Target, an arsenic metallochaperone ArsD family protein from Macrococcus: MLVIYEDLSTVSDSDRFNIAMMINQLEQNHIEVTHYDIHEQPEAFNDPIKEIMQTEELPITVMNGEVIKTSAYLTQEEAGELIIVNQLHGIGKRCTTEGCH

Starting antibody Fv, with heavy (HC) and light (LC) chains each numbered sequentially: VH: DVQLQESGPSLVKPSQTLSLTCSVTGDTDIIDGVSWIRKFPGNRLEYMGYVSYDGNIFYNPSLKSRISITRDTSKNQYYLDLNSVTTEDTATYYCANDNLEYWGQGTLVTVSA VL: DIVLTQSPATLSVTPGNSVSLSCRASQSVKRLLHWYQQKSHESPRLLIKAFGKLASGIPSRFSGSGSGTDFTLSINSVETEDFGMYFCQQDLYLPFTFGGGTKLEIK

Modelled complex:
């Protein structure tokens, strides 16, 4: 399960389309995505996430309880890499701003 | 300024393939990809799919087995193919950019024997 | 797919009066709801972007409000050029979806 903590009010119009494509790509490949907006679901931002937000910007992406990216969304390429790793049954690959390993 | 314009046949027979072209002119660098949308009689709009300049694709699952959206990067043209059409595919077809801000003028395609 | 339900289907108004058009989503689209105007024989024209922001070149008599599932387009002091079809559209989830439209016509 992938969770995205975000502030959609700061996201550009073109970036919103790319985010929708990225999320659709993950869900079509059986990775469930939940996303919480700070203005719509502020109660979902728990203390661990609030602590990360003191030094990192939204969005914050969490996969199976582990933070995998901060301050930017996954790209479609990164989502593709995450899908491959997930299809290998959770081999401990991590996605960074430099890609999934 | 950027302009999108649809072109193709206005009449297609049932069971044939509907093929349309979207030509992008003007400031083409602001277009990162093209969406296809259709408007049925009775004013229902349907998002059909998308292709980016990088070749990333989305197809509406309602059309997945019948739709193909492609691009020729050297011509700034985007193509819609819809296979095995029926009279229910009669609609005005639009191309638009990714965030649906820039639209072509639309082309009416009638599917009739 | 997210279903957007617009009401009323037709709204008759005397120019100079104000109106409100409703769009309701089958599940939350947060604040990612857009409004378009379409006149006869024209393509859709973007009026209101996500978060109720006016699109470029749109008069301030148009405004959008709401979040989650319940959204409103307001037109303050309707002008004769405002008559036509109005559609809402969500872009949080693919496929993007449109409402069935509201026809704004002269009373």
């Amino acid at each position: 399960m992938l969770v995205i903590y975000e502030d959609l009010s700061t996201v550009s119009d073109s970036d919103r389309f790319n985010i929708a494509m990225m999320i659709n790509q993950l869900e079509q490949n059986h990775i469930e995505v939940t996303h919480y907006d700070i203005h719509e679901q502020p109660e979902a931002f728990n203390d661990p996430i609030k602590e990360i937000m003191q030094t990192e910007e939204l969005p914050i992406t969490v996969m199976n309880g582990e933070v995998i990216k901060t301050s930017a969304y996954l790209t479609q390429e990164e989502a593709g890499e995450l899908i491959i790793v997930n299809q290998l049954h959770g081999i401990g690959k991590r996605c960074t701003t430099e890609g999934c390993h | 300024d950027v302009q999108l314009q649809e072109s193709g046949p206005s009449l297609v027979k049932p069971s044939q393939t509907l093929s349309l072209t979207c030509s992008v002119t003007g400031d083409t660098d602001i277009i990162d990809g093209v969406s296809w949308i259709r408007k049925f009689p009775g004013n229902r709009l349907e998002y059909m799919g998308y292709v980016s300049y990088d070749g990333n694709i989305f197809y509406n699952p309602s059309l997945k087995s019948r739709i193909s959206i492609t691009r020729d990067t050297s011509k700034n043209q985007y193509y819609l193919d819809l296979n095995s059409v029926t009279t229910e595919d009669t609609a005005t077809y639009y191309c638009a950019n990714d965030n649906l801000e820039y639209w072509g003028q639309g082309t009416l395609v009638t599917v009739s024997a | 797919d997210i279903v957007l339900t617009q009401s009323p289907a037709t709204l008759s108004v005397t120019p100079g009066n104000s109106v409100s058009l409703s769009c309701r989503a089958s599940q939350s689209v947060k604040r990612l709801l857009h409004w378009y105007q379409q006149k006869s024989h024209e393509s859709p024209r973007l009026l209101i972007k996500a978060f109720g922001k006016l699109a470029s070149g749109i008069p301030s008599r148009f405004s959008g409000s709401g979040s989650g599932t319940d959204f409103t387009l307001s037109i303050n002091s309707v002008e004769t050029e405002d008559f036509g079809m109005y559609f809402c559209q969500q872009d949080l989830y693919l496929p993007f979806t449109f409402g069935g439209g509201t026809k704004l016509e002269i009373k």

All structures and effects of sequence changes are computed predictions, not measurements.

## Step 1: LC 91, 92 and 93

Problem: In CDR-L3, LC D91 grazes target A20, while LC L92 and Y93 rest on target H35, the tyrosine also hydrogen-bonding to it. What does LC D91→G/L92→Y/Y93→R do to binding?

Solution: It greatly improves predicted binding, giving a new running best. LC G91 has no steady contact, LC Y92 brushes target A20 and H35, and LC R93 keeps the hydrogen bond while packing against target I23. This step alone cannot apportion the credit.

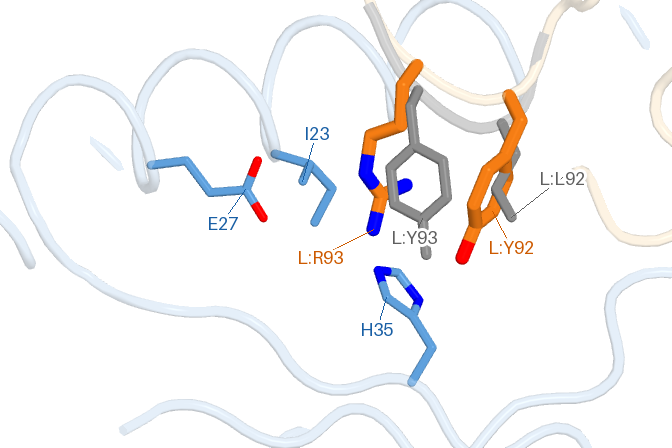
LC Y93→R/L92→Y near target I23, E27 and H35, with old side chains gray, new ones orange and target residues blue. These views use one predicted model apiece and draw its polar contacts as dashes; the description keeps to bonds found in a majority of the models.

## Step 2: HC 98

Problem: HC D98, in CDR-H3, lies against target F17. Which way does HC D98→L move binding?

Solution: Sharply downward, in the prediction. Leucine still meets target F17, but LC R93 loses its hydrogen bond and LC K53 nears the like-charged target R16. Aspartate may offer more than packing.

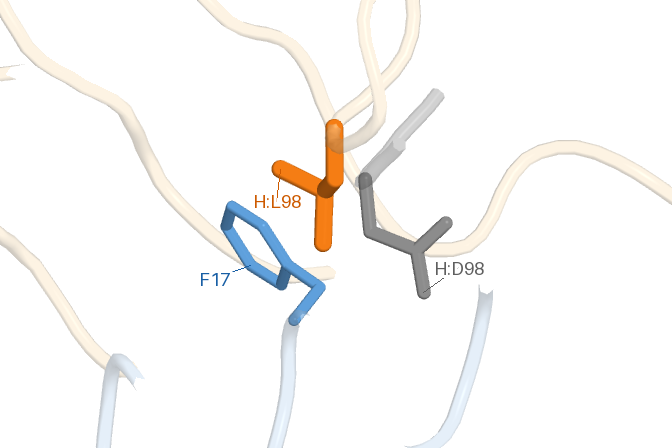
HC D98→L beside target F17.

## Step 3: LC 94

Problem: LC L94 sits on helical target residues A20, M21 and N24. Is binding gained or reduced with LC L94→Y?

Solution: Predicted binding is greatly reduced. No reliable bound arrangement emerges, perhaps because the ring is too bulky to fit against the helix.

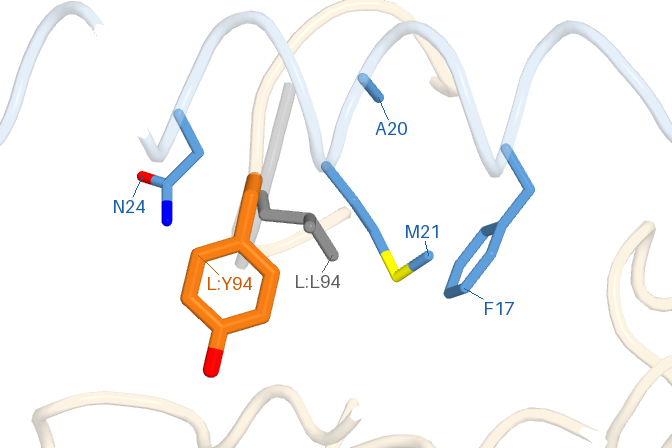
LC L94→Y with target F17, A20, M21 and N24.

## Step 4: LC 92 and 93

Problem: LC Y92 skims target A20 and H35, and LC R93 contacts target I23 and H35. How would you describe the impact of LC Y92→L/R93→Y?

Solution: Negligible, by prediction, so the running best stands. Both restored residues pack on target H35 again. Only LC G91 distinguishes this variant from the start, so it apparently accounts for the earlier gain, perhaps by removing a poorly accommodated charge or freeing the loop.

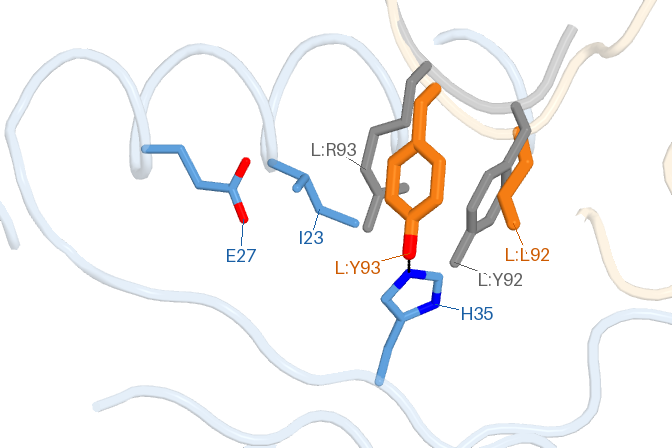
LC R93→Y/Y92→L near target I23, E27 and H35.

## Step 5: LC 92

Problem: LC Y92 only lightly touches target A20 and H35. Is the LC Y92→S variant a stronger binder?

Solution: No, it is predicted to be weaker. Serine makes no steady contact, and LC R93 lets go of target I23 and H35. A larger side chain may support the loop.

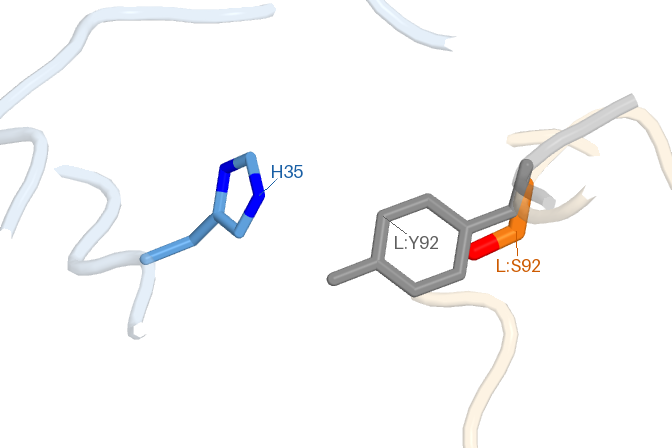
LC Y92→S near target H35.

## Step 6: HC 58 and LC 92

Problem: HC F58, in CDR-H2, covers target M21 and N24, and LC Y92 grazes target A20 and H35. Would skipping HC F58→Y/LC Y92→Q mean missing a better binder?

Solution: No, predicted binding declines steeply. HC Y58 keeps the same partners, but LC Q92 only brushes target H35, and LC R93 again loses its contacts. Either replacement could be responsible.

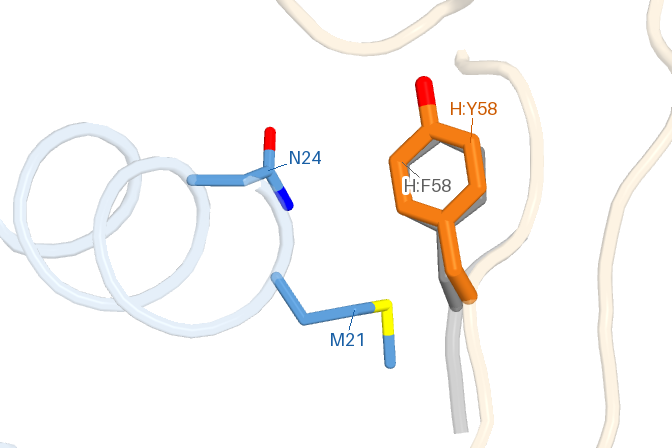
HC F58→Y beside target M21 and N24.

## Step 7: LC 30

Problem: In the running best, LC K30 of CDR-L1 leans on target L8. What does LC K30→Y do to binding?

Solution: It improves predicted binding and is carried forward. Tyrosine packs against target L8, D37 and E40 and hydrogen-bonds to the target H35 backbone. Despite the nearby acids, a broad ring seems more useful here than a positive charge.

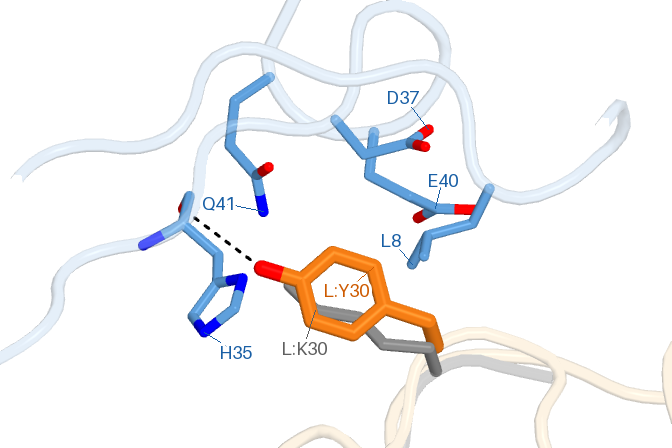
LC K30→Y among target L8, H35, D37, E40 and Q41.

## Step 8: LC 94

Problem: LC L94 spans target A20, M21 and N24. In which direction does LC L94→A shift binding?

Solution: Downward, as modelled. Alanine retains target M21 and N24 but loses A20, which LC F96 now touches. With tyrosine also unfavorable, the site appears to prefer a medium-sized hydrophobic side chain.

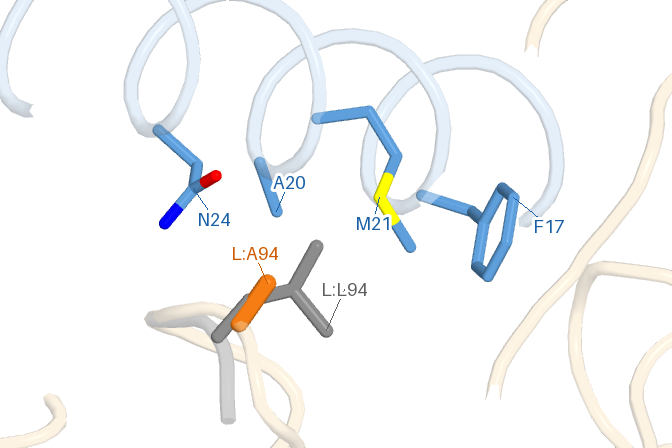
LC L94→A with target F17, A20, M21 and N24.

## Step 9: HC 32, HC 50 and LC 49

Problem: HC D32 grazes target S14, HC Y50 packs against target F17 and M21, and framework residue LC K49 forms a salt bridge with target D13. Is binding gained or reduced with HC D32→E/HC Y50→E/LC K49→T?

Solution: The prediction is a large reduction, with no dependable placement on the target. Putting a charge against hydrophobic target F17 and M21 is a plausible cause, though the replacements are not separated.

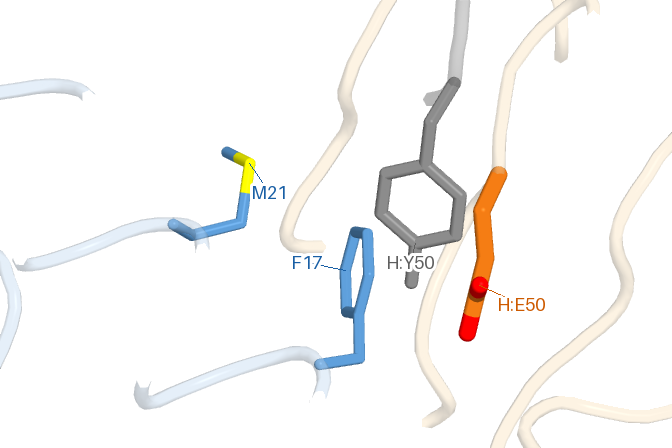
HC Y50→E with target F17 and M21.

## Step 10: LC 94

Problem: LC L94 still rests on target A20, M21 and N24. What is the impact of LC L94→Y now that LC Y30 is present?

Solution: Strongly negative, by prediction. Again no convincing complex forms, suggesting that the gain in CDR-L1 cannot offset crowding here.

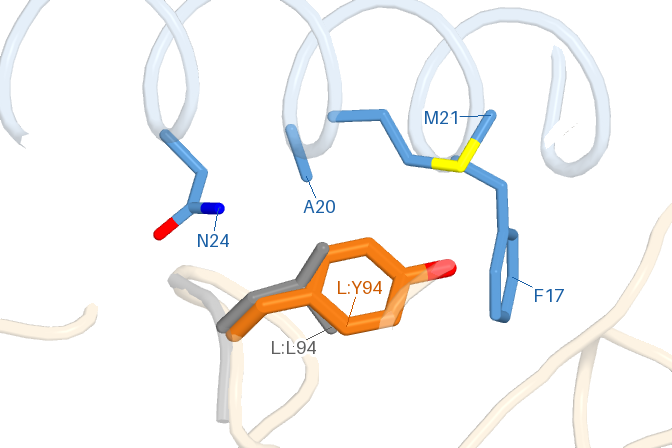
LC L94→Y with target F17, A20, M21 and N24.

## Step 11: LC 30

Problem: LC Y30 contacts target L8, D37 and E40 and bonds to the target H35 backbone. Does LC Y30→W make a stronger binder?

Solution: No, a weaker one is predicted. Tryptophan keeps the packing and reaches target Q41, but the hydrogen bond disappears. Tyrosine's size and hydroxyl probably fit better.

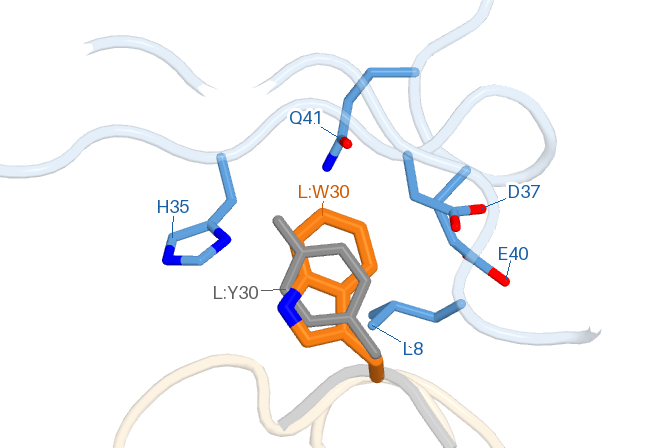
LC Y30→W among target L8, H35, D37, E40 and Q41.

## Step 12: HC 53 and LC 32

Problem: HC Y53 has no steady target contact, and LC L32 lies against target R16. Would skipping HC Y53→N/LC L32→Y mean missing a better binder?

Solution: Yes, predicted binding improves, and both replacements join the running best. LC Y32 stays on target R16 and hydrogen-bonds to the backbone of target L8 and V11. LC H34 bonds to target D13 and HC N56 to target Q76, while the LC K49 salt bridge and LC Y30 backbone bond are lost. The new tyrosine is the likelier contributor, since HC N53 makes no steady contact, but neither is tested alone.

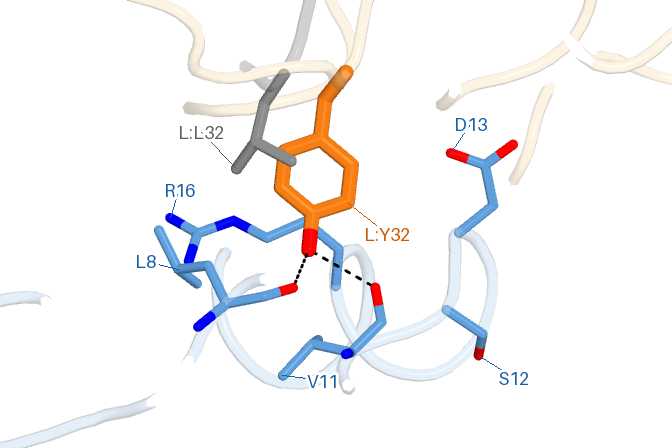
LC L32→Y near target L8, V11, S12, D13 and R16.

## Step 13: HC 50, LC 30 and LC 32

Problem: HC Y50 covers target F17 and M21, LC Y30 now touches target L8, S9 and E40, and LC Y32 engages target L8, V11 and R16. What does HC Y50→G/LC Y30→F/LC Y32→G do to binding?

Solution: It severely impairs predicted binding. LC F30 packs broadly, but the glycines contribute almost no contact, and hydrogen bonds to target D13 vanish. Stripping away the rings probably leaves gaps.

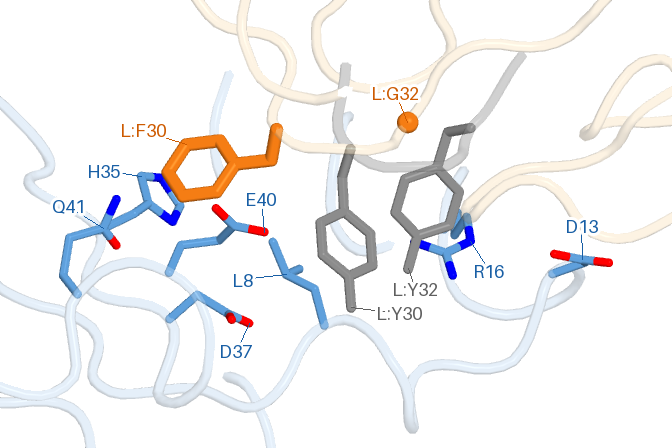
LC Y30→F/Y32→G near target L8, D13, R16, H35, D37 and E40.

## Step 14: HC 98

Problem: HC D98 still abuts target F17. Which way does HC D98→T move binding?

Solution: Far downward, in the prediction. Threonine keeps that contact, while HC N56 loses target Q76. The contacts hardly explain so large a drop, but leucine and threonine both lack aspartate's charge, which may help organize the site.

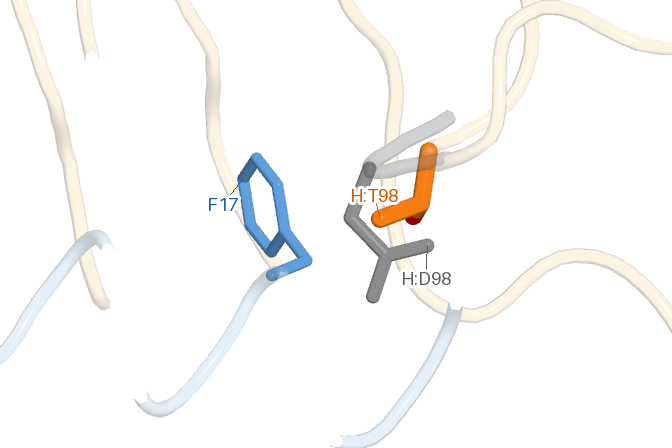
HC D98→T beside target F17.

## Step 15: LC 31

Problem: LC R31, in CDR-L1, makes no steady target contact. Is binding gained or reduced with LC R31→S?

Solution: Neither; predicted binding is about the same, and the running best stays. Serine also makes no steady contact, and a new hydrogen bond from LC Y30 to target Q41 brings no evident benefit.

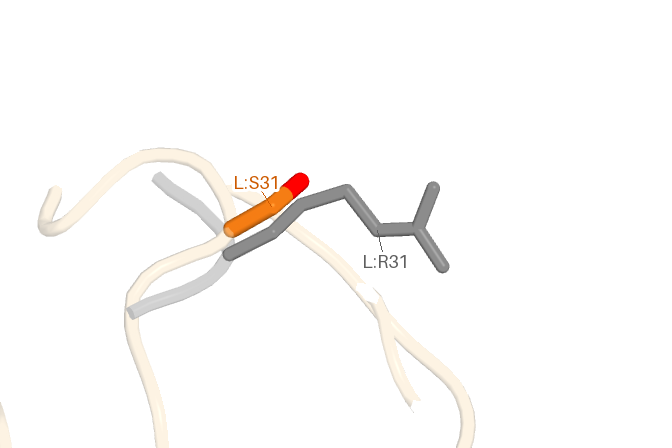
LC R31→S, with no target residue close enough to draw.

## Step 16: LC 31 and 53

Problem: Neither LC R31 nor LC K53, in CDR-L2, steadily touches the target. How would you describe the impact of LC R31→S/K53→Q?

Solution: Negligible, by prediction, so neither is kept. Both new residues stay clear of the target, suggesting that these positive charges matter little.

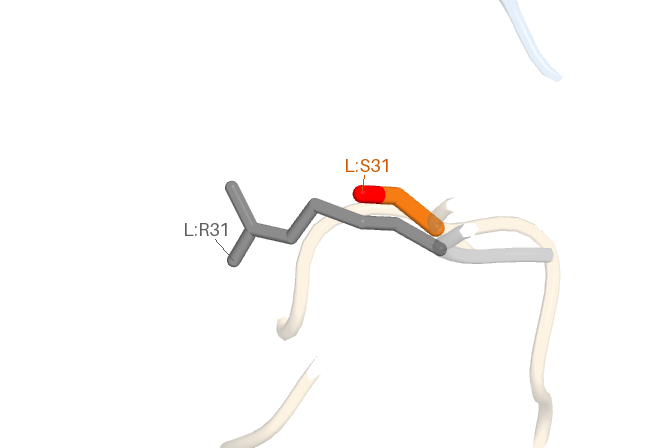
LC R31→S, with no target residue near enough to show.

## Step 17: LC 30, 32 and 91

Problem: LC Y30 meets target L8, S9 and E40, LC Y32 engages target L8, V11 and R16, and LC G91 grazes target R16. Is LC Y30→H/Y32→V/G91→W a stronger binder?

Solution: No, it is predicted to be weaker. LC H30 bonds to target E40 and LC W91 packs against target R16 and F17, but LC V32 cannot make tyrosine's backbone bonds. That loss may outweigh the additions, though no replacement is isolated.

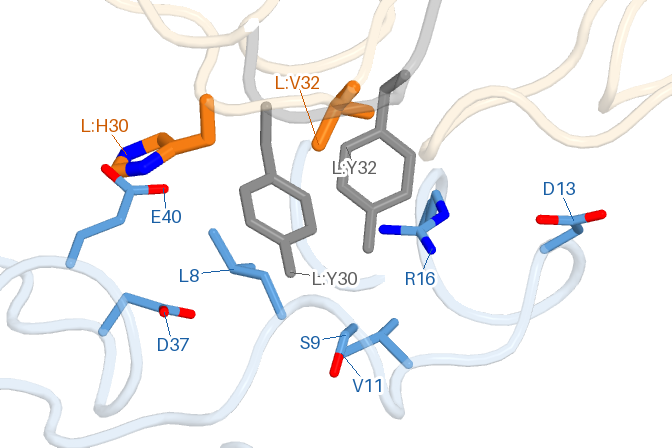
LC Y30→H/Y32→V near target L8, S9, V11, D13, R16, D37 and E40.

## What the predictions favor

The overall best comes from step 12 and carries HC Y53→N and LC K30→Y/L32→Y/D91→G/L92→Y/Y93→R. Its modelled interface is confident, and its predicted binding is far better than the start's.

Final sequence: VH: DVQLQESGPSLVKPSQTLSLTCSVTGDTDIIDGVSWIRKFPGNRLEYMGYVSNDGNIFYNPSLKSRISITRDTSKNQYYLDLNSVTTEDTATYYCANDNLEYWGQGTLVTVSA VL: DIVLTQSPATLSVTPGNSVSLSCRASQSVYRYLHWYQQKSHESPRLLIKAFGKLASGIPSRFSGSGSGTDFTLSINSVETEDFGMYFCQQGYRLPFTFGGGTKLEIK

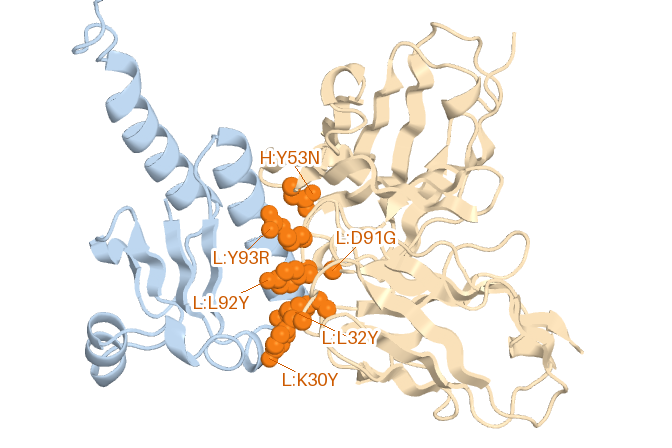
The final complex, with the target pale blue, the binder pale orange and side chains that differ from the start as orange spheres.

The predictions favor covering the target's F17, A20, M21 and N24 helix face with aromatic HC Y50, HC F58 and LC F96 and medium-sized LC L94, while keeping aspartate at HC 98. They favor tyrosine at LC 30, against target L8, S9 and E40, and at LC 32, where the ring meets target R16 and the hydroxyl can reach exposed backbone. Polar contacts complete the interface: LC H34 and the LC A50 backbone with target D13, HC N56 with target Q76, and LC R93 in a salt bridge with target E27.

Glycine is favored over aspartate at LC 91, and a sizable residue at LC 92, while LC 31 and 53 appear tolerant. The predictions argue against tyrosine or alanine at LC 94, leucine or threonine at HC 98, tryptophan at LC 30 and serine at LC 92. Less certainly, since these come only in combinations, they discourage removing the rings at HC 50 and LC 32.